Side-chain replacements in a minibinder against a DUF86 domain-containing protein

Our target was a bacterial DUF86 domain-containing protein, with this sequence: MHDVVVNKIQTLERCLKRIEEEYVGSEDTFEENYTKQDSVILNLERASQATIDMATHIVKVKGLGLPNTSRELFDLLLENHIISEDVCKQMQGMVGFRNIAVHDYQNLNLEIVVAIVENHLGDFHAFIKEVFSGYLDKK

The minibinder we started from had this sequence: QISSINRARAKEIYELIKKKARKEGFVIVLSKRQLNIALDALAKVSGGYTIEVEKFGGAFLAKVKDKNVTISLLFANGRVYTSERENESNQ

Structure prediction before any mutation:
């Protein structure tokens, strides 16, 4: 319970740090640097997977239901007051990105990647904060 | 000033948390922005507080409790996450 979610928080934080290391200071050349693009996309995929793993663990430990999809994991957290509606929608959006990155990498829209890096990395931190407040600290 | 006193007390609490973490083998290192997040949360603590700590592998949890409030801080990978709860035991 505590070790699994805490370990995933650490994994998620490392992914976000790697994304910042690759992108910050390279914004003007990012569209031409395929190695940095691949690194950022991989770490976004891994960060998104870590949120799925955290949600899966919480749903299992607290017996919140039997989800059929990764999207439903976040609905169950919302319904049980662990995360807010905004964070639920944000994480479900990251699942959508992860699915494209895994299944259709060659057609991945770079504009979406840049938008996530510039505007939505904070969504991961918001998820961590709500899991801390609503699950880890609640005990 | 009251504000200055609260900030000074927050810094004292933070230094105590750092000392307790070091005794558990955990080194807390925060950027200026993350430190300010921790201090803002700790500034809500009045005098007469206790500090409980727990190491969770590569993360460290501190709970600072006064009469009215518990402030929880999770330190992980150079970031801090805070939670605030009103204490029930004042019944």
């Amino acid at each position: 319970m505590h070790d699994v979610v805490v370990n995933k928080i650490q994994t998620l934080e490392r992914c976000l740090k790697r994304i910042e290391e690759e992108y910050v200071g390279s914004e003007d050349t990012f569209e031409e640097n395929y190695t940095k693009q691949d690194s950022v996309i991989l770490n976004l995929e891994r960060a998104s997977q870590a949120t799925i793993d955290m949600a899966t663990h919480i749903v299992k430990v607290k017996g919140l239901g039997l989800p059929n999809t990764s999207r439903e994991l976040f609905d169950l957290l919302l319904e049980n007051h662990i995360i807010s509606e905004d964070v639920c929608k944000q994480m479900q959006g990251m699942v959508g990105f992860r699915n494209i990155a895994v299944h259709d990498y060659q057609n991945l829209n770079l504009e979406i990647v840049v938008a996530i890096v510039e505007n939505h990395l904070g969504d991961f931190h918001a998820f961590i904060k709500e899991v801390f407040s609503g699950y880890l600290d609640k005990k | 000033q009251i504000s200055s006193i609260n900030r000074a007390r927050a810094k004292e609490i933070y230094e105590l948390i750092k000392k307790k973490a070091r005794k558990e083998g955990f080194v807390i290192v925060l950027s200026k922005r993350q430190l300010n997040i921790a201090l803002d949360a700790l500034a809500k603590v009045s005098g007469g507080y206790t500090i409980e700590v727990e190491k969770f592998g590569g993360a460290f949890l501190a709970k600072v409790k006064d009469k009215n409030v518990t402030i929880s801080l999770l330190f992980a990978n150079g970031r801090v996450y805070t939670s605030e709860r009103e204490n029930e035991s004042n019944q």

Nothing was measured in a lab: the structures were modelled, and each effect was judged by how the model rated the interface.

The first design carried two replacements, Y81A/R85Y, and was predicted to bind far worse than the start. The binder's Tyr81, on strand 4, had hydrogen-bonded to the target's Glu13 and His125 and rested against its Ile128, Lys129 and Phe132. Further along that strand, Arg85 had formed a salt bridge with the target's Asp137. With both replaced, the model could not place the binder reliably. This pair alone could not tell us which loss mattered, and the start remained the incumbent, our best design so far.

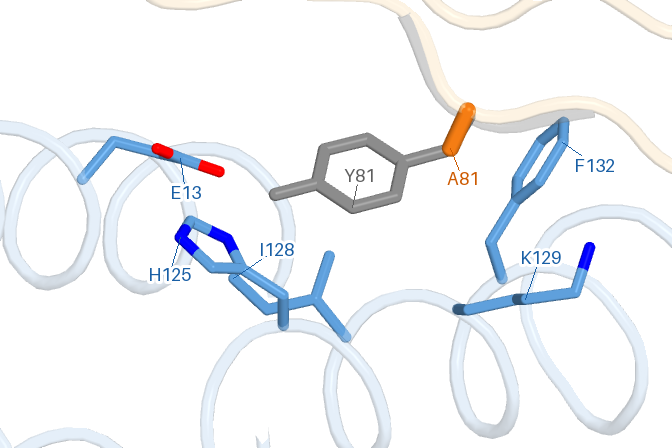
Y81A laid onto the earlier design's pose, with the old side chain gray, the new one orange, and target residues Glu13, His125, Ile128, Lys129 and Phe132 blue. Each close-up shows one of several predicted models, with close polar atoms joined by dashes; the text counts only contacts that most of the models share.

Next came S72R, and predicted binding was much weaker. The binder's Ser72, on strand 3, had sat against the target's Phe132 and hydrogen-bonded to its Asp137. Arginine gave no dependable model of the complex, so we could only infer that a long side chain did not fit where serine had.

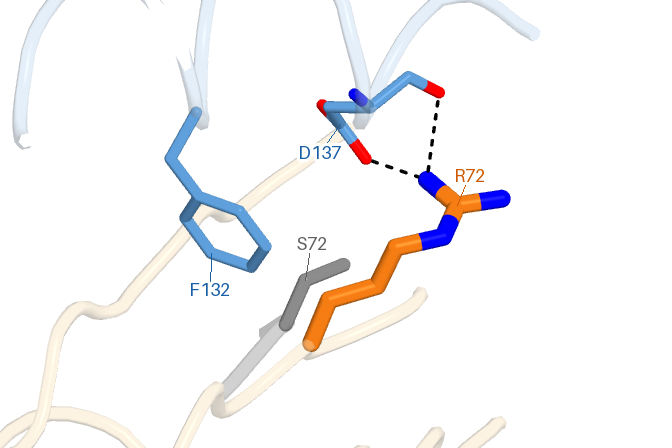
S72R on the binder, shown with the target's Phe132 and Asp137.

With R79E, on strand 4, the design was predicted to bind worse than the incumbent. The binder's Arg79 had made a salt bridge to the target's Glu13 and a hydrogen bond to its His125. Glutamate still touched both residues but made neither bond, and it set a negative charge beside Glu13. An attraction had probably become a repulsion.

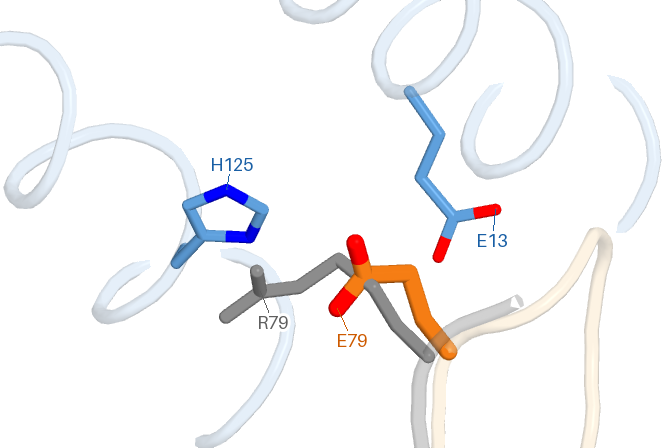
R79E beside the target's Glu13 and His125.

R85E reversed another charge on that strand, and predicted binding weakened. The binder's Arg85 had paired with the target's Asp137, hydrogen-bonded to the backbone of its Ser133 and leaned on its Lys138. Glutamate gave up those contacts and brought two acids close together, which was the likely source of the penalty.

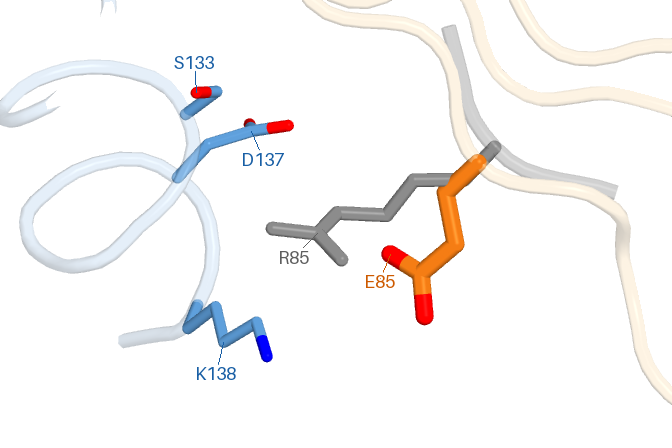
R85E with target residues Ser133, Asp137 and Lys138.

The replacement T82S left predicted binding about the same, and it was not kept. The binder's Thr82, on strand 4, had used its backbone to hydrogen-bond to the target's Lys129, and serine did likewise. A backbone bond presumably had little need of threonine's extra methyl group.

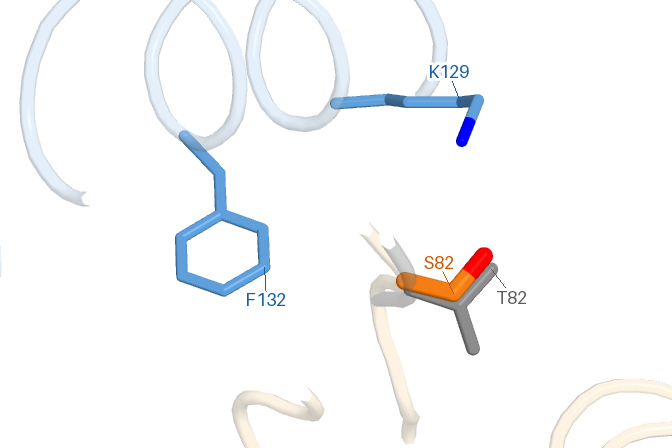
T82S near the target's Lys129 and Phe132.

For L74P/S83D, the prediction was far weaker binding. The binder's Leu74, on strand 3, and Ser83, on strand 4, had both lain against the target's Phe132, and the serine had hydrogen-bonded to its Asp137. No trustworthy arrangement emerged for the new design. Proline lacks the backbone hydrogen that helps strands pair, and aspartate could have repelled the target's Asp137, so either or both might have been responsible.

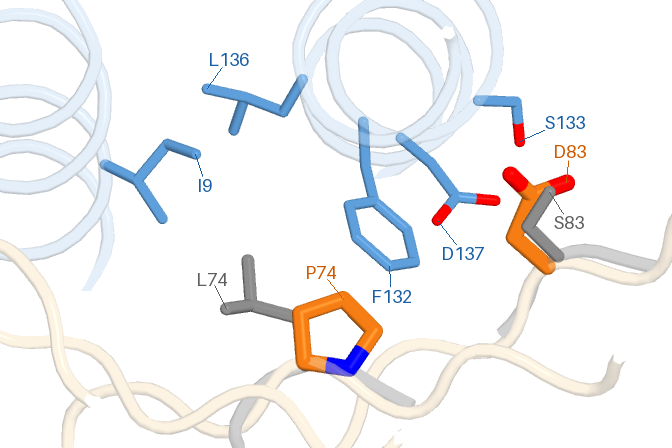
L74P/S83D laid onto the earlier design's pose, with the target's Ile9, Phe132, Ser133, Leu136 and Asp137.

L61I, on strand 2, was predicted to bind better and became the incumbent. The binder's Leu61 had touched the target's Phe132, whereas isoleucine made no consistent contact with the target. Elsewhere, the binder's Tyr81 came away from that phenylalanine, and its Arg85 lost the bond to the backbone of the target's Ser133. The contacts did not explain the gain. One possibility was that isoleucine, which branches close to the backbone, suited the strand better.

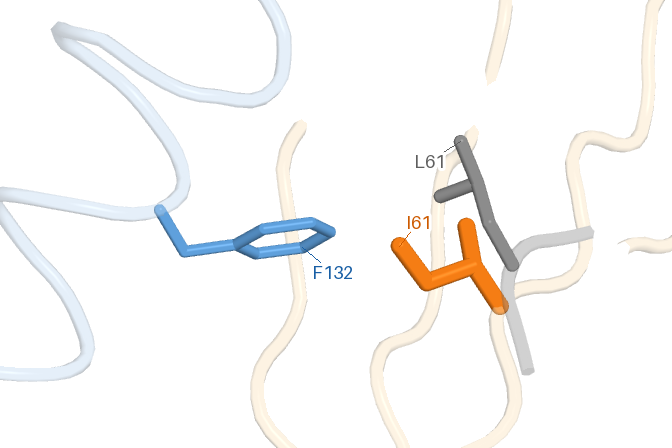
L61I shown with the target's Phe132.

On that background came F56R/A59Q, and predicted binding was weaker. The binder's Phe56, on strand 1, had covered the target's Met1, His2 and Val6, and arginine kept only His2 and Val6. On the binder's strand 2, Ala59 had made a backbone hydrogen bond to the target's Gln10, while glutamine bonded to the backbone of the target's Val6 instead. The binder's Gly58 also lost its bond to the target's Gln10, and the binder's Arg79 its salt bridge to the target's Glu13. This suggested a shift in how the binder sat, though we could not assign it to either replacement.

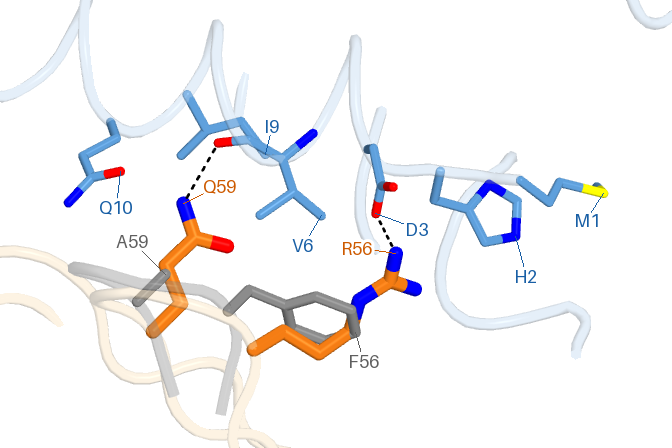
F56R/A59Q among the target's Met1, His2, Asp3, Val6, Ile9 and Gln10.

The S72K design was predicted to bind far worse than the incumbent. Where the binder's serine had fitted against the target's Phe132 and bonded to its Asp137, lysine left the model unable to settle on a complex. We might have expected a positive charge to pair with that aspartate, but lysine and arginine fared alike, which pointed to a shortage of room.

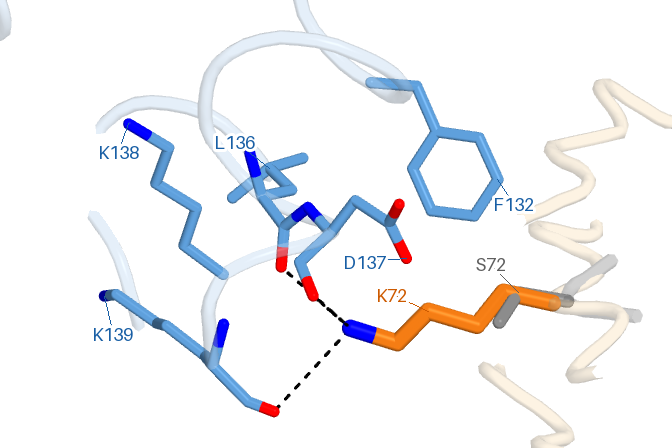
S72K with the target's Phe132, Leu136, Asp137, Lys138 and Lys139.

With F56V/A76S, predicted binding was much stronger, and both replacements joined L61I in the incumbent. The binder's Val56 held on to the target's His2 and Val6 while letting go of Met1. On the binder's strand 3, Ala76 had only grazed the target's Ile9 and Glu13, but serine offered that glutamate a hydrogen bond. The binder's Asn77, in the adjoining loop, now bonded to it too, while the binder's Arg79 lost its salt bridge there. The binder's Ile61 also came to rest on the target's Phe132. The new hydrogen bonds were a plausible explanation, but neither replacement was tested alone.

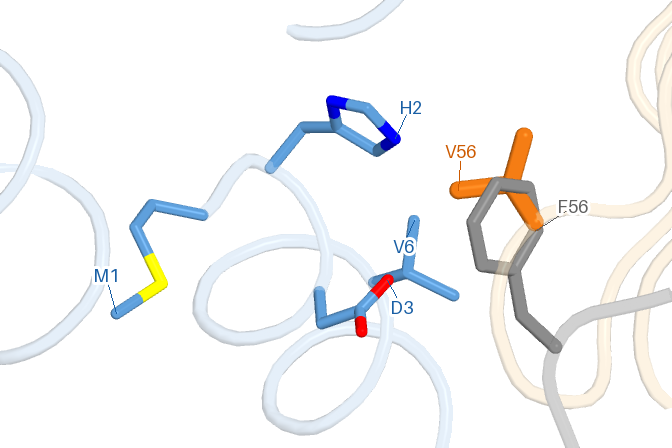
F56V next to the target's Met1, His2, Asp3 and Val6.

R79Y followed, and predicted binding was stronger, so it too was carried forward. By this point the binder's Arg79 had been contacting only the target's His125. Tyrosine gave up the hydrogen bond to that histidine but lay across the target's Glu13, Lys17 and His125, and the binder's Asn77 gained a backbone hydrogen bond to that lysine. With the salt bridge already gone, a broad ring apparently made better use of this helical surface.

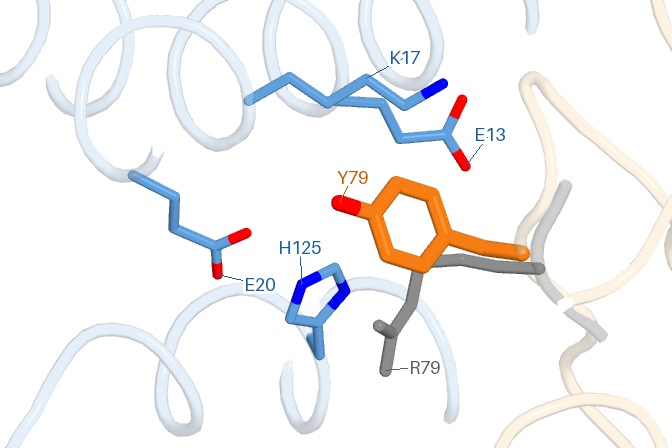
R79Y with the target's Glu13, Lys17, Glu20 and His125.

Against this incumbent, Y81I was predicted to bind much worse. Isoleucine kept the tyrosine's contacts with the target's Ile128 and Lys129 and added its Phe132, but it could not hydrogen-bond to the target's Glu13 and His125. The binder's Tyr79 also slipped off the target's Lys17. Hydrophobic contact alone seemed a poor substitute for a ring that carried a hydroxyl out to polar partners.

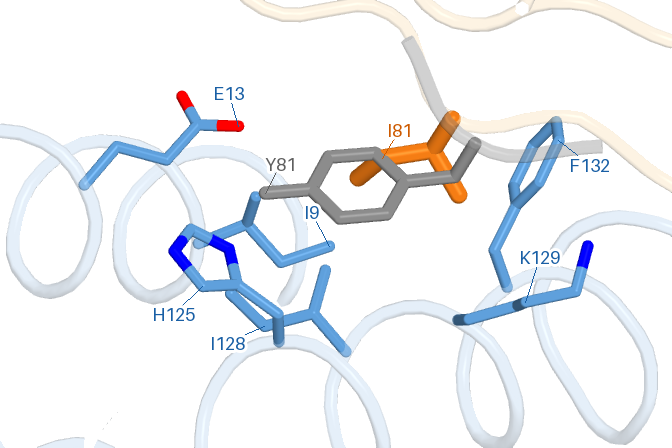
Y81I among the target's Ile9, Glu13, His125, Ile128, Lys129 and Phe132.

The pair V56I/R85K made little difference to predicted binding, and the incumbent stayed. The binder's Ile56 touched the target's Val6 but no longer its His2. Like the arginine before it, the binder's Lys85 formed a salt bridge with the target's Asp137 and hydrogen-bonded to the target backbone at Ser133 and Asp137. The binder's Ser83 gained a bond to the target's Ser133. Both replacements largely preserved the local chemistry, which fitted the result.

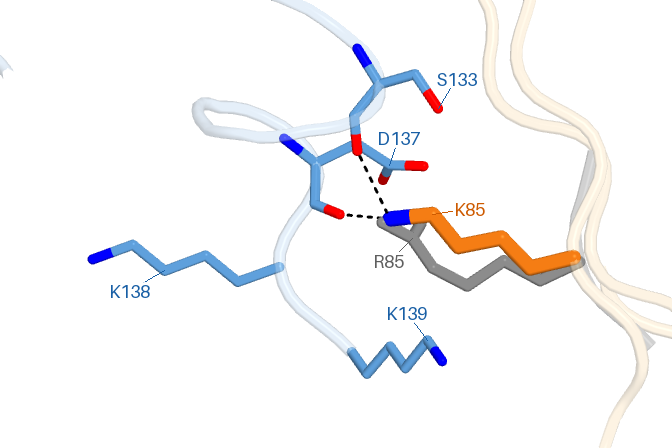
R85K alongside the target's Ser133, Asp137, Lys138 and Lys139.

G57H/R85Y was predicted to bind about as well as the incumbent and was set aside. In a binder loop, Gly57 had scarcely reached the target's Asp3, and histidine now hydrogen-bonded to its Asn7. The binder's Tyr85 traded arginine's salt bridge and hydrogen bonds for contact with the target's Lys139, while the binder's Lys63 gained a bond to the backbone of the target's Lys138. Gains might have offset losses, or none might have mattered much. Since tyrosine was tolerated here, Y81A looked the likelier cause of the first design's result.

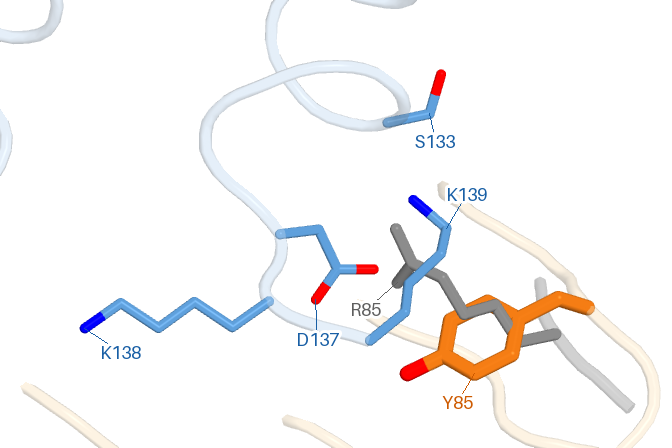
R85Y near target residues Ser133, Asp137, Lys138 and Lys139.

When R85K was tried alone, predicted binding was essentially unchanged. Lysine again kept the salt bridge to the target's Asp137 and the bonds to the target backbone. New hydrogen bonds ran from the binder's Lys63 to the backbone of the target's Lys138 and from the binder's Ser83 to the target's Ser133, yet they brought no evident benefit, and arginine stayed.

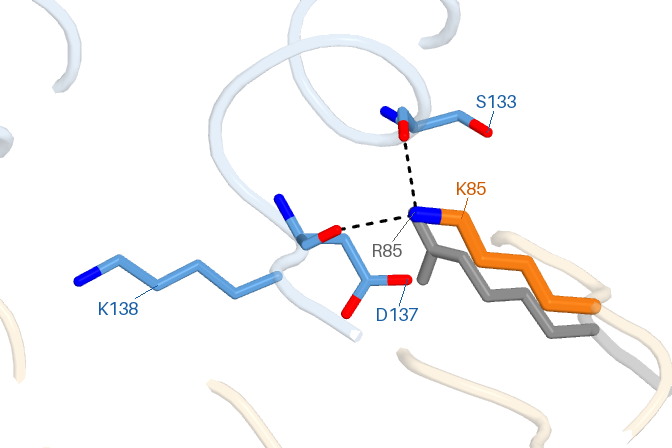
R85K shown with the target's Ser133, Asp137 and Lys138.

V56R/Y81S gave weaker predicted binding. The binder's Arg56 merely brushed the target's His2 and Val6, where valine had been seated. The binder's Ser81 lost tyrosine's bonds to the target's Glu13 and His125 and hardly reached its Ile128 and Lys129, presumably because serine was too short. A new contact between the binder's Leu74 and the target's Ile9 did not compensate. Both sites had loosened, so we could not divide the effect between them.

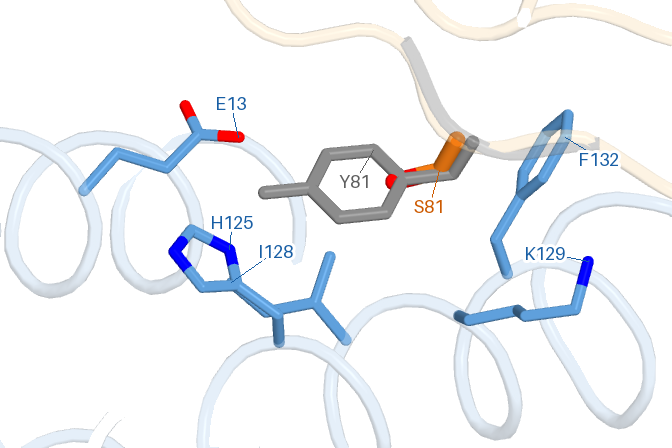
Y81S with the target's Glu13, His125, Ile128, Lys129 and Phe132.

With S83A, predicted binding held about level, and the incumbent remained. Alanine still rested on the target's Phe132 and Ser133 but lacked serine's hydrogen bond to its Asp137. That bond appeared dispensable, perhaps because other binder side chains also engaged the aspartate.

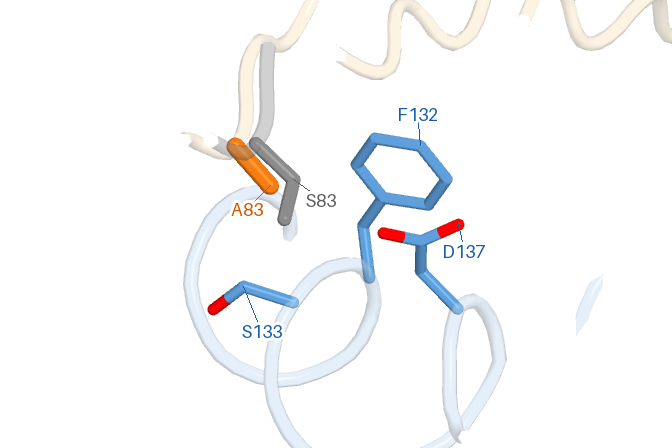
S83A beside the target's Phe132, Ser133 and Asp137.

The A59L design was predicted to bind worse. In the incumbent, the binder's Ala59 had only skimmed the target's Val6 and Gln10, whereas leucine pressed against both and against its Ile9. Further away, however, the binder's Ile61 left the target's Phe132, and the binder's Tyr79 left the target's Lys17. The larger side chain may have acted as a wedge, gaining local contact at the expense of the overall fit.

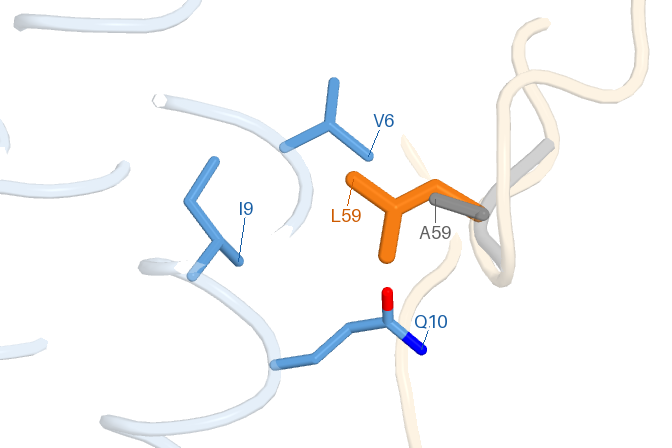
A59L next to the target's Val6, Ile9 and Gln10.

R85H produced no appreciable change in predicted binding and was not adopted. Histidine lay against the target's Lys139 and made neither arginine's salt bridge to the target's Asp137 nor its bonds to the target backbone. This suggested that a positive charge was optional here, and that the earlier glutamate had suffered mainly from repulsion.

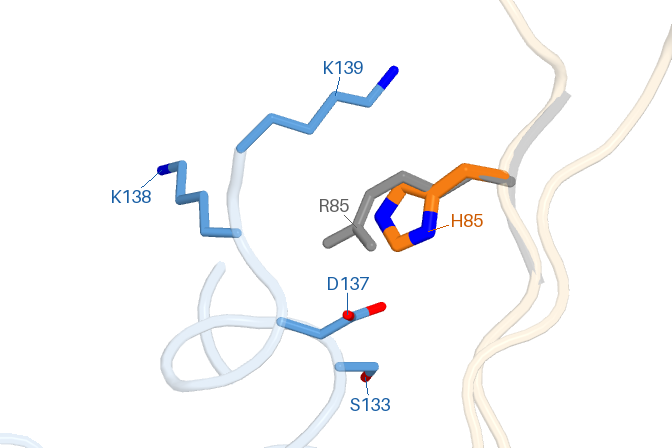
R85H with target residues Ser133, Asp137, Lys138 and Lys139.

That left F56V/L61I/A76S/R79Y as the best design of the series, predicted to bind far better than the start and with a confidently modelled interface. Its sequence was: QISSINRARAKEIYELIKKKARKEGFVIVLSKRQLNIALDALAKVSGGYTIEVEKVGGAFIAKVKDKNVTISLLFSNGYVYTSERENESNQ

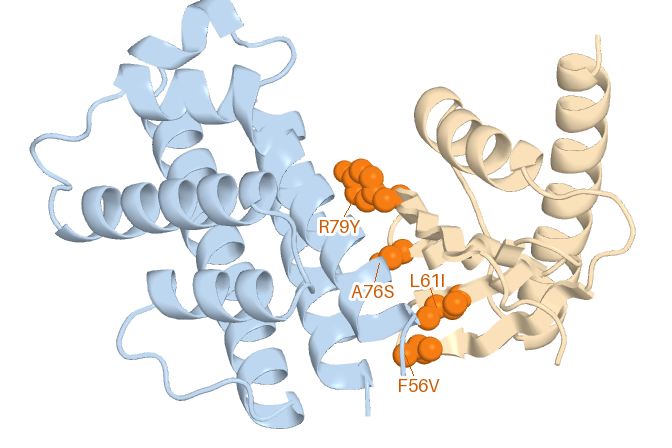
The whole final complex, with the target pale blue, the binder pale orange, and the side chains that differ from the start as orange spheres.

So what did this target want from a binder? The predictions favored a sheet laid across its helices, with hydrogen-bond donors and aromatic rings gathered around the target's Glu13 and His125. The binder's Tyr81 appeared central, supplying both a ring and a hydroxyl. At binder position 79, tyrosine did better than arginine once Ser76 and Asn77 were bonding to the target's Glu13.

Around the target's Phe132, the predictions favored the binder's hydrophobic Ile61 and Leu74 beside small residues, with serine at position 72 and serine or alanine at 83. The binder's Lys63 and Arg85 paired with the target's Asp137, although position 85 accepted lysine or histidine about equally well. Near the target's Val6, the preferred designs had valine or isoleucine at binder position 56 and alanine at 59.

As for what to avoid in the binder, the predictions went against long, positive side chains at 72, extra bulk at 59, loss of the tyrosine at 81, and acids at 79 or 85, where they faced the target's own acids. Arginine at 56, proline at 74 and aspartate at 83 appeared only in paired replacements with weaker predicted binding, so the case against each of them was less certain.